A binder for this site has to cover a patch of mostly nonpolar side chains, aromatic, aliphatic and sulfur-containing, without stranding the glutamines and arginines that lie among them. The target is a helix-turn-helix domain-containing protein from Corynebacterium, possibly a single domain of it, and the binder is a nanobody. All structures and effects on binding described here come from computation, not measurement.

Target sequence: MTYQIRPQVLDKIRADRGLSSDEHLARELGLSLGTISGIRRGRQPSFATAMKLIQAARITDIRAAVVRTAEPLAA

Starting nanobody: QVQLQESGGGLVQAGGSLRLSCAASGNVSGIIGMGWYRQAPGKEREFVAAILGDWAEFYADSVKGRFTISRDNAKNTVYLQMNSLKPEDTAVYYCASSTPDYWGQGTQVTVSS

The two are predicted to dock like this:
Amino acid sequence: MTYQIRPQVLDKIRADRGLSSDEHLARELGLSLGTISGIRRGRQPSFATAMKLIQAARITDIRAAVVRTAEPLAA
Amino acid sequence: QVQLQESGGGLVQAGGSLRLSCAASGNVSGIIGMGWYRQAPGKEREFVAAILGDWAEFYADSVKGRFTISRDNAKNTVYLQMNSLKPEDTAVYYCASSTPDYWGQGTQVTVSS
């Protein structure tokens, strides 16, 4: 069983912080652009990266941030 | 404002099993993730396993298939079932909440060959 970050998490951080691109998002969080791009394509991140994103998005309901691979990602 | 208390560590022979517990107390309503890290002497602390909410489980590759994490939400307690233990699993095991915002004091696990 694998887990994916909902793309909406990334979009929320960008909106909250006024970041115009995923490149700016990656720089803001100290992540690579490749990491961000992989997450948007459904790659499961490390736990540390997952928690960094969830905390940066200020999400308290895990189901708003994470989905199992058996469930479709929200487009 | 969160206290984490580990228990269940000890000495076990290779191939054996142990079950670690981590109880959270204090202001626990904001905790969405809890997990385990370990540190062997002279090494960096490394990720072992974590659970987000009560269902999203994460494991290091080195423990996948041998360790199982679970959470009792009513007790705010996380468990790490460790099976097929190896001497390489010898370390101090630390419970952590969130992306390690709070840490327990650690519990020693020693696996003899």

Residues are numbered sequentially along each chain, not by an antibody convention. In the starting model, CDR2 supplies most of the interface, reaching from target F47, M51 and I62 in the helices to Y3, V66 and R68 in the strands. The nanobody's I32 in CDR1 and S98 in CDR3 rest on target M51, and its framework F47 meets the target's identically numbered F47. Every mutation is made in the nanobody and judged against the incumbent, the best design up to that point.

The first variant, L52M, replaces a CDR2 leucine that lies against target F47, M51 and I62. It underperforms in silico. No reliable pose emerges, so its contacts are unknown, but a flexible, unbranched methionine may fill this space less snugly than leucine.

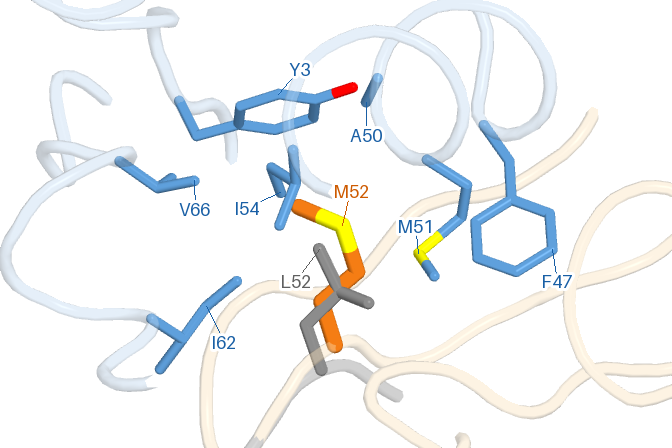
L52M is shown near target F47, M51 and I62, with the old side chain in gray, the new one in orange and target residues in blue. The close-ups each come from a single predicted structure, whose polar contacts are dashed; only those that persist from model to model count as bonds in the text.

E57Y alters a CDR2 glutamate whose backbone forms a hydrogen bond with target Y3. Predicted affinity decreases, and the complex cannot be modelled with confidence. Tyrosine retains the same backbone groups, so the old contact does not explain the loss.

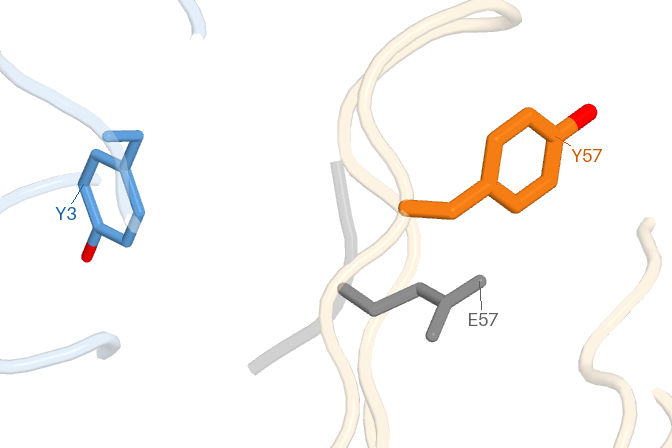
Mutation E57Y is shown beside target Y3.

F58M removes a CDR2 ring that rests on target Q44 and F47. The predicted effect is negative, and the binding mode becomes uncertain. Methionine is also nonpolar, which suggests that the flat, rigid shape of phenylalanine matters.

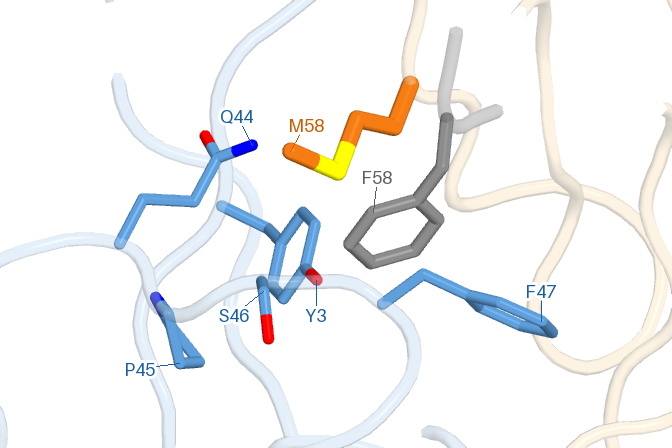
F58M is drawn with target Y3, Q44 and F47.

In CDR3, T99M lengthens a threonine that only grazes target M51 and Q55. Predicted affinity is essentially unchanged, and the starting design remains the incumbent. The methionine does settle against target M51, I54 and Q55, so added contact does not by itself bring a gain.

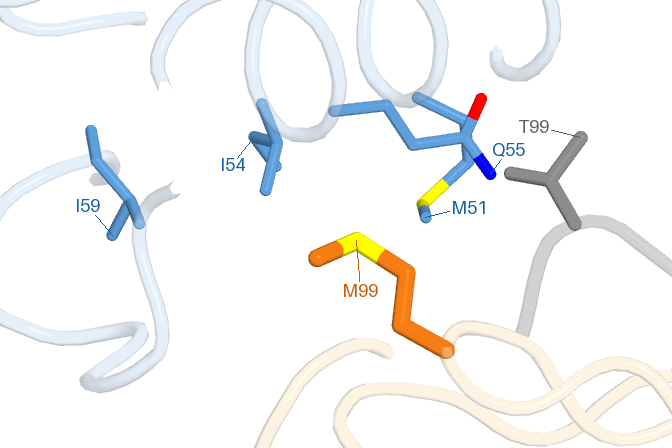
T99M appears with target M51, I54 and Q55, the old binder laid onto the new pose.

F58G deletes the side chain that meets target Q44 and F47. This variant underperforms the incumbent in silico and yields no trustworthy pose. Glycine probably leaves the target's ring less covered, and may also loosen the nanobody's backbone.

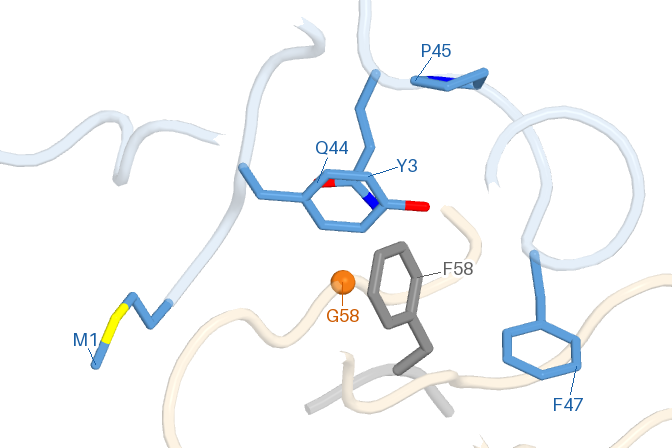
The site of F58G is shown with target Q44, P45 and F47.

A50S adds a hydroxyl to a CDR2 alanine that touches target F47. Predicted affinity falls, with no dependable model of the complex. A polar group pressed against an aromatic ring might give up water without finding a good hydrogen-bond partner.

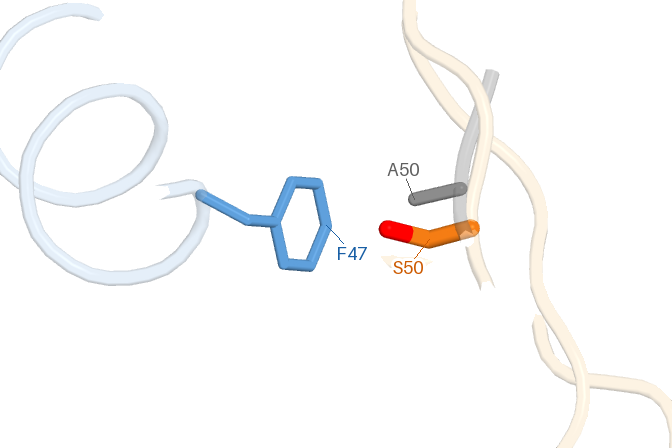
A50S is shown next to target F47.

A50V gives the same alanine, again facing target F47, a larger nonpolar side chain. The predicted effect is negative, and the pose is unresolved. Taken with serine, this suggests a tight space suited to a methyl group and little more.

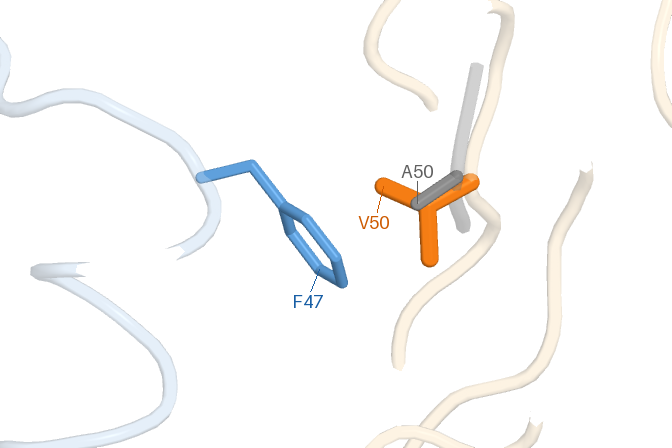
A50V is shown next to target F47.

A56V enlarges another CDR2 alanine, which lies on target Y3. The variant outperforms the starting design by a wide margin in silico and becomes the incumbent. Valine keeps the contact with target Y3 and reaches V66, probably filling a nonpolar space that alanine leaves open. Elsewhere, nanobody F58 gains contact with target S46, while nanobody E57 loses its backbone hydrogen bond to target Y3. That bond is evidently dispensable here.

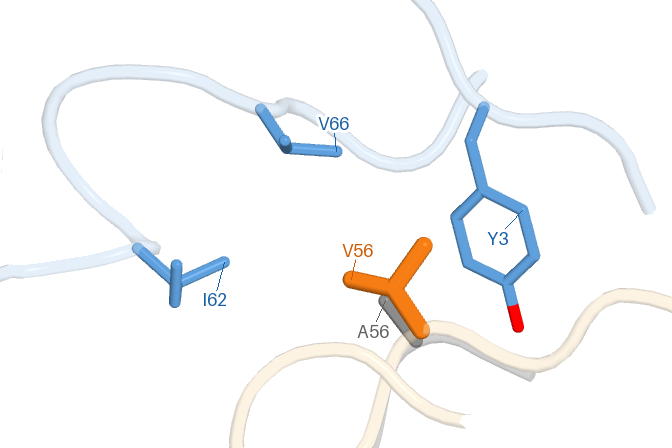
A56V is drawn with target Y3, I62 and V66.

On this background, G53D places a carboxylate on a CDR2 glycine that scarcely reaches target I62. Predicted affinity increases, and the mutation is carried forward alongside A56V. The aspartate now leans on target I62. An acid is an unusual partner for isoleucine, so this contact is at best a partial explanation, and the side chain may also help to set the loop's shape.

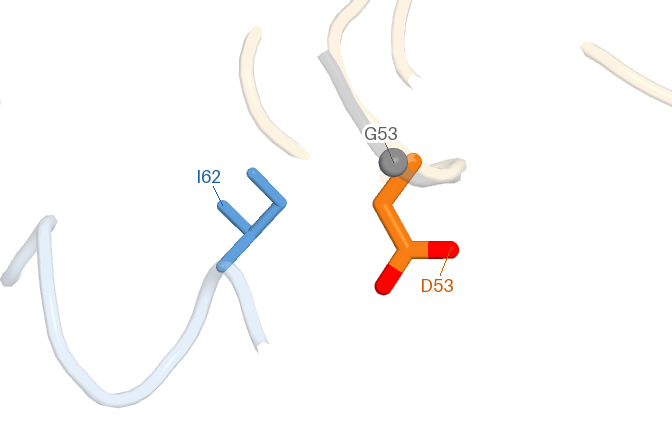
G53D is shown against target I62.

L52W puts an indole in place of the leucine, which in the incumbent touches target F47 and M51. The predicted effect is strongly negative. Tryptophan spreads across target F47, A50, M51, I54, I62 and V66, but nanobody W55 loses target I62 and R63, and nanobody T99 loses target Q55. The ring appears too bulky, gaining its own contacts by displacing those of other residues.

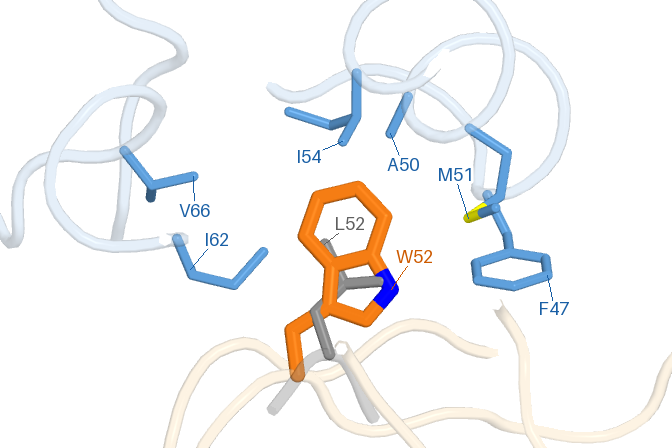
L52W is drawn among target F47, A50, M51, I54, I62 and V66.

E57R reverses the charge of a glutamate that now only brushes target Y3 and Q44. The variant underperforms in silico. Arginine makes only marginal contact with target Y3, and so the contacts offer little explanation. Both substitutions here remove a negative charge, which might be useful opposite a site that carries arginines.

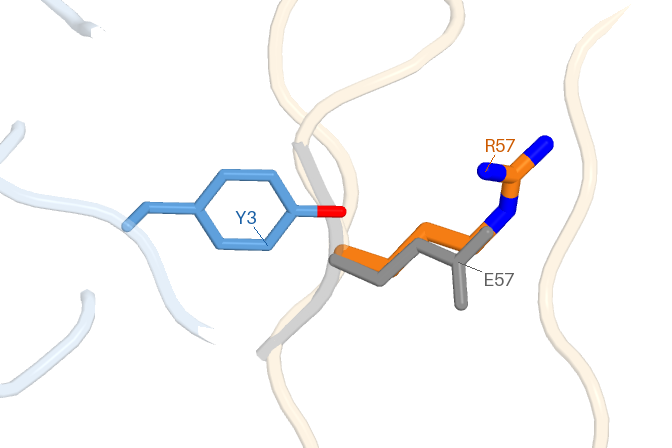
E57R is shown near target Y3.

L52I changes the branching, though not the size, of the leucine on target F47 and M51. Predicted affinity rises, and I52 joins V56 and D53 in the incumbent. Isoleucine holds both contacts and extends to target I54 and I62. Set beside methionine and tryptophan, it suggests that this hollow favors a compact, branched side chain that reaches its walls without crowding.

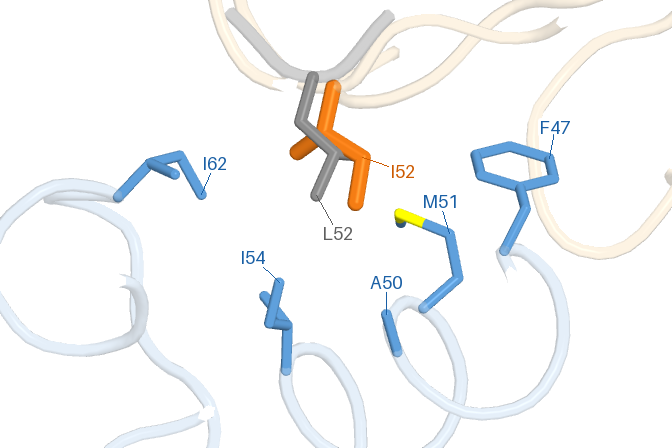
L52I is drawn among target F47, M51, I54 and I62.

W55Y shrinks a CDR2 tryptophan that lies against target Y3, I62, R63, V66 and R68 and hydrogen-bonds to Y3 through its backbone. Predicted affinity drops sharply. Tyrosine retains target R63, V66 and R68 but loses I62 and both interactions with Y3. A new salt bridge between nanobody D54 and target R63 does not compensate. The breadth of the indole is probably what lets one residue span this part of the surface.

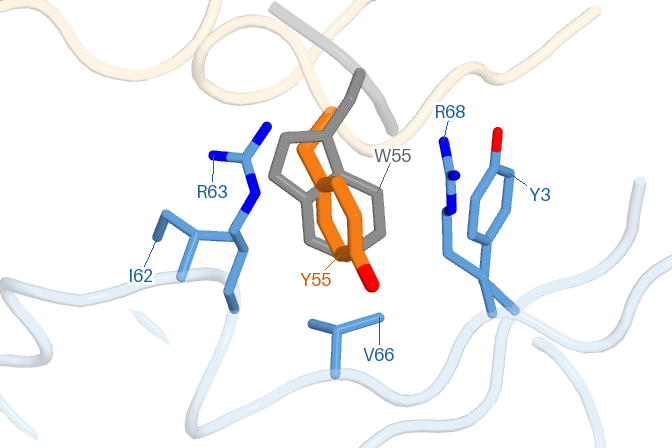
W55Y is shown with target Y3, I62, R63, V66 and R68.

F58W enlarges the phenylalanine, which by now sits on target S46, F47 and A50. This variant underperforms badly in silico, and no convincing pose is found. Aromatic character alone seems insufficient, perhaps because the larger ring does not fit.

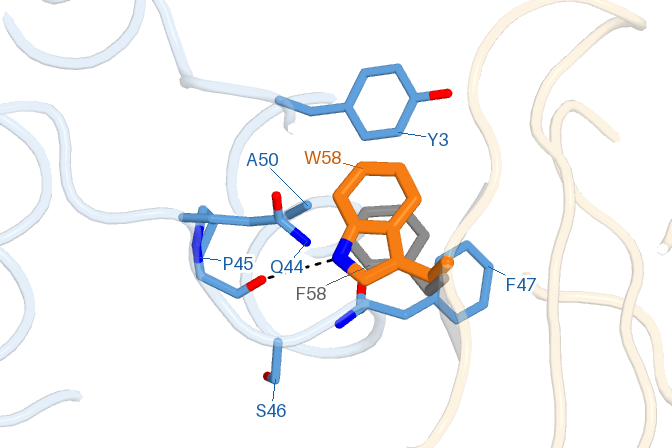
F58W is drawn with target S46, F47 and A50.

I52E introduces an acid where isoleucine meets target F47, M51, I54 and I62. The predicted effect is large and negative. There is no credible pose to inspect, but burying a carboxylate among these nonpolar side chains would be expected to carry a heavy desolvation cost.

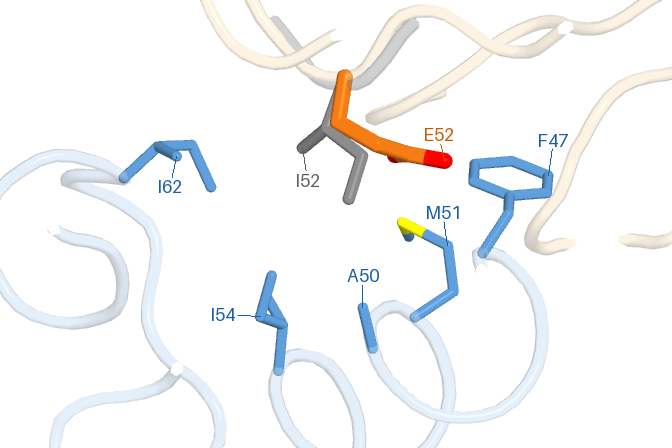
I52E appears with target F47, M51, I54 and I62, the variant laid onto the earlier design's pose.

D53N converts the aspartate on target I62 to its neutral amide. Predicted affinity decreases, although asparagine touches the same isoleucine. Since aspartate fares better than both glycine and a near match in shape, the carboxylate itself probably contributes. No salt bridge is seen for it, so a longer-range attraction to the target's arginines or an effect on the loop remains conjecture.

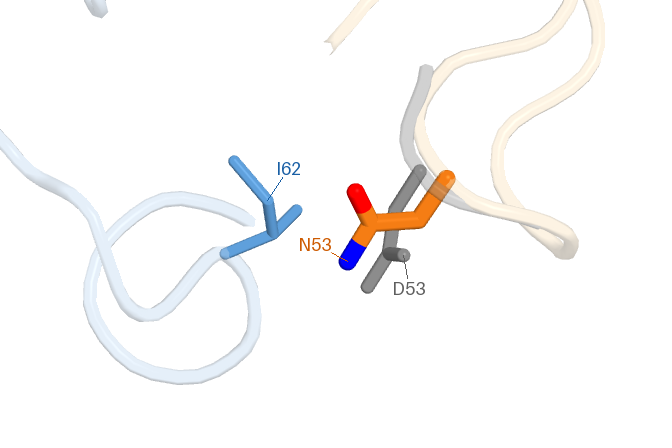
D53N is shown against target I62.

F58H substitutes a smaller, polar ring for the phenylalanine on target S46, F47 and A50. The variant underperforms the incumbent by a large margin in silico. Histidine keeps target F47 and both touches and hydrogen-bonds to Y3, but lets go of S46 and A50. Nanobody W55 meanwhile loses its backbone bond to target Y3 and its contact with R63. Together with methionine, glycine and tryptophan, this points to a need for a nonpolar ring of phenylalanine's size.

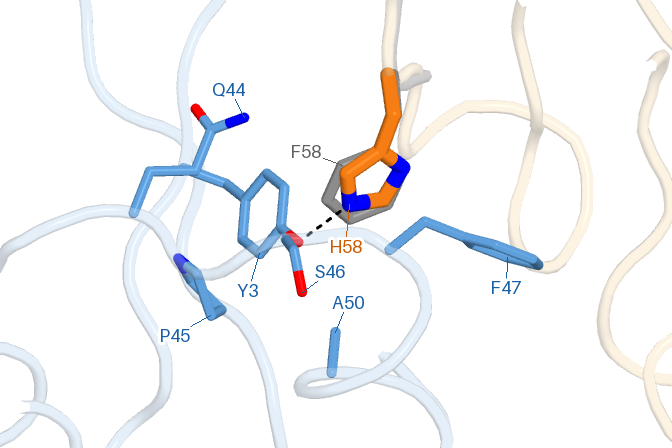
F58H is drawn with target Y3, S46, F47 and A50.

In CDR1, G33Y adds a large ring at a glycine that lies just within reach of target F47 and M51. Predicted affinity decreases steeply. Tyrosine does press on both residues, but the nanobody's I32, I52 and S98 lose target I62, I54 and M51, respectively. The ring probably acts as a wedge in a space that glycine keeps clear.

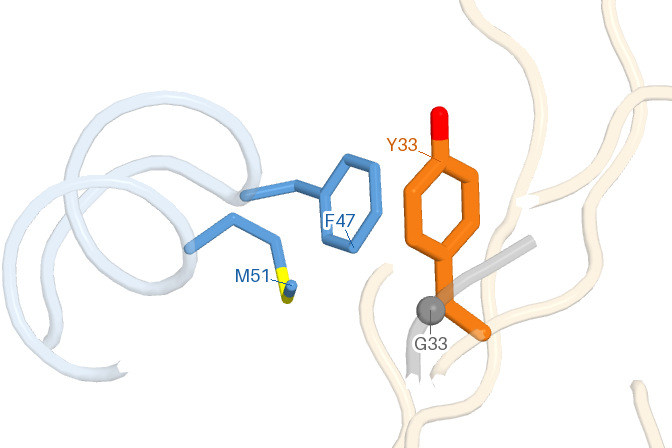
G33Y is shown with target F47 and M51.

The best design overall carries A56V, G53D and L52I, all in CDR2. It far outperforms the starting nanobody in silico, and its interface is predicted with confidence.

Final nanobody: QVQLQESGGGLVQAGGSLRLSCAASGNVSGIIGMGWYRQAPGKEREFVAAIIDDWVEFYADSVKGRFTISRDNAKNTVYLQMNSLKPEDTAVYYCASSTPDYWGQGTQVTVSS

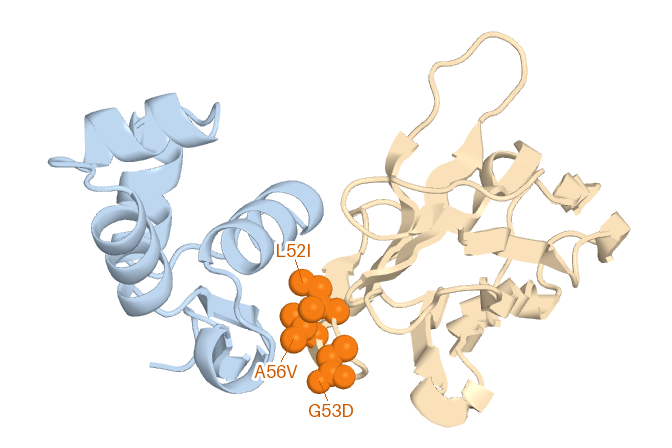
The whole final complex is shown with the target in pale blue, the nanobody in pale orange and the side chains that differ from the start as orange spheres.

For this target, the predictions favor closely fitted nonpolar side chains in CDR2. Nanobody position 52 does best with isoleucine against target F47, M51, I54 and I62. Position 55 favors tryptophan, spanning target Y3, I62, R63, V66 and R68 with a backbone hydrogen bond to Y3. Position 56 favors valine on target Y3 and V66, and position 58 phenylalanine on target S46, F47 and A50. Acids are preferred at nanobody positions 53 and 57, for reasons the contacts leave open. Around this core in the final model, the nanobody's I32 and S98 cover target M51, its F47 meets target F47, and its T99 hydrogen-bonds to target Q55, though methionine does about as well there on the starting background.

The predictions argue against enlarging the nanobody's G33 or A50, placing bulk, charge or a flexible chain at position 52, shrinking W55, or replacing F58. A new contact, even a hydrogen bond or salt bridge, is not expected to help when it comes at the cost of the packing around it.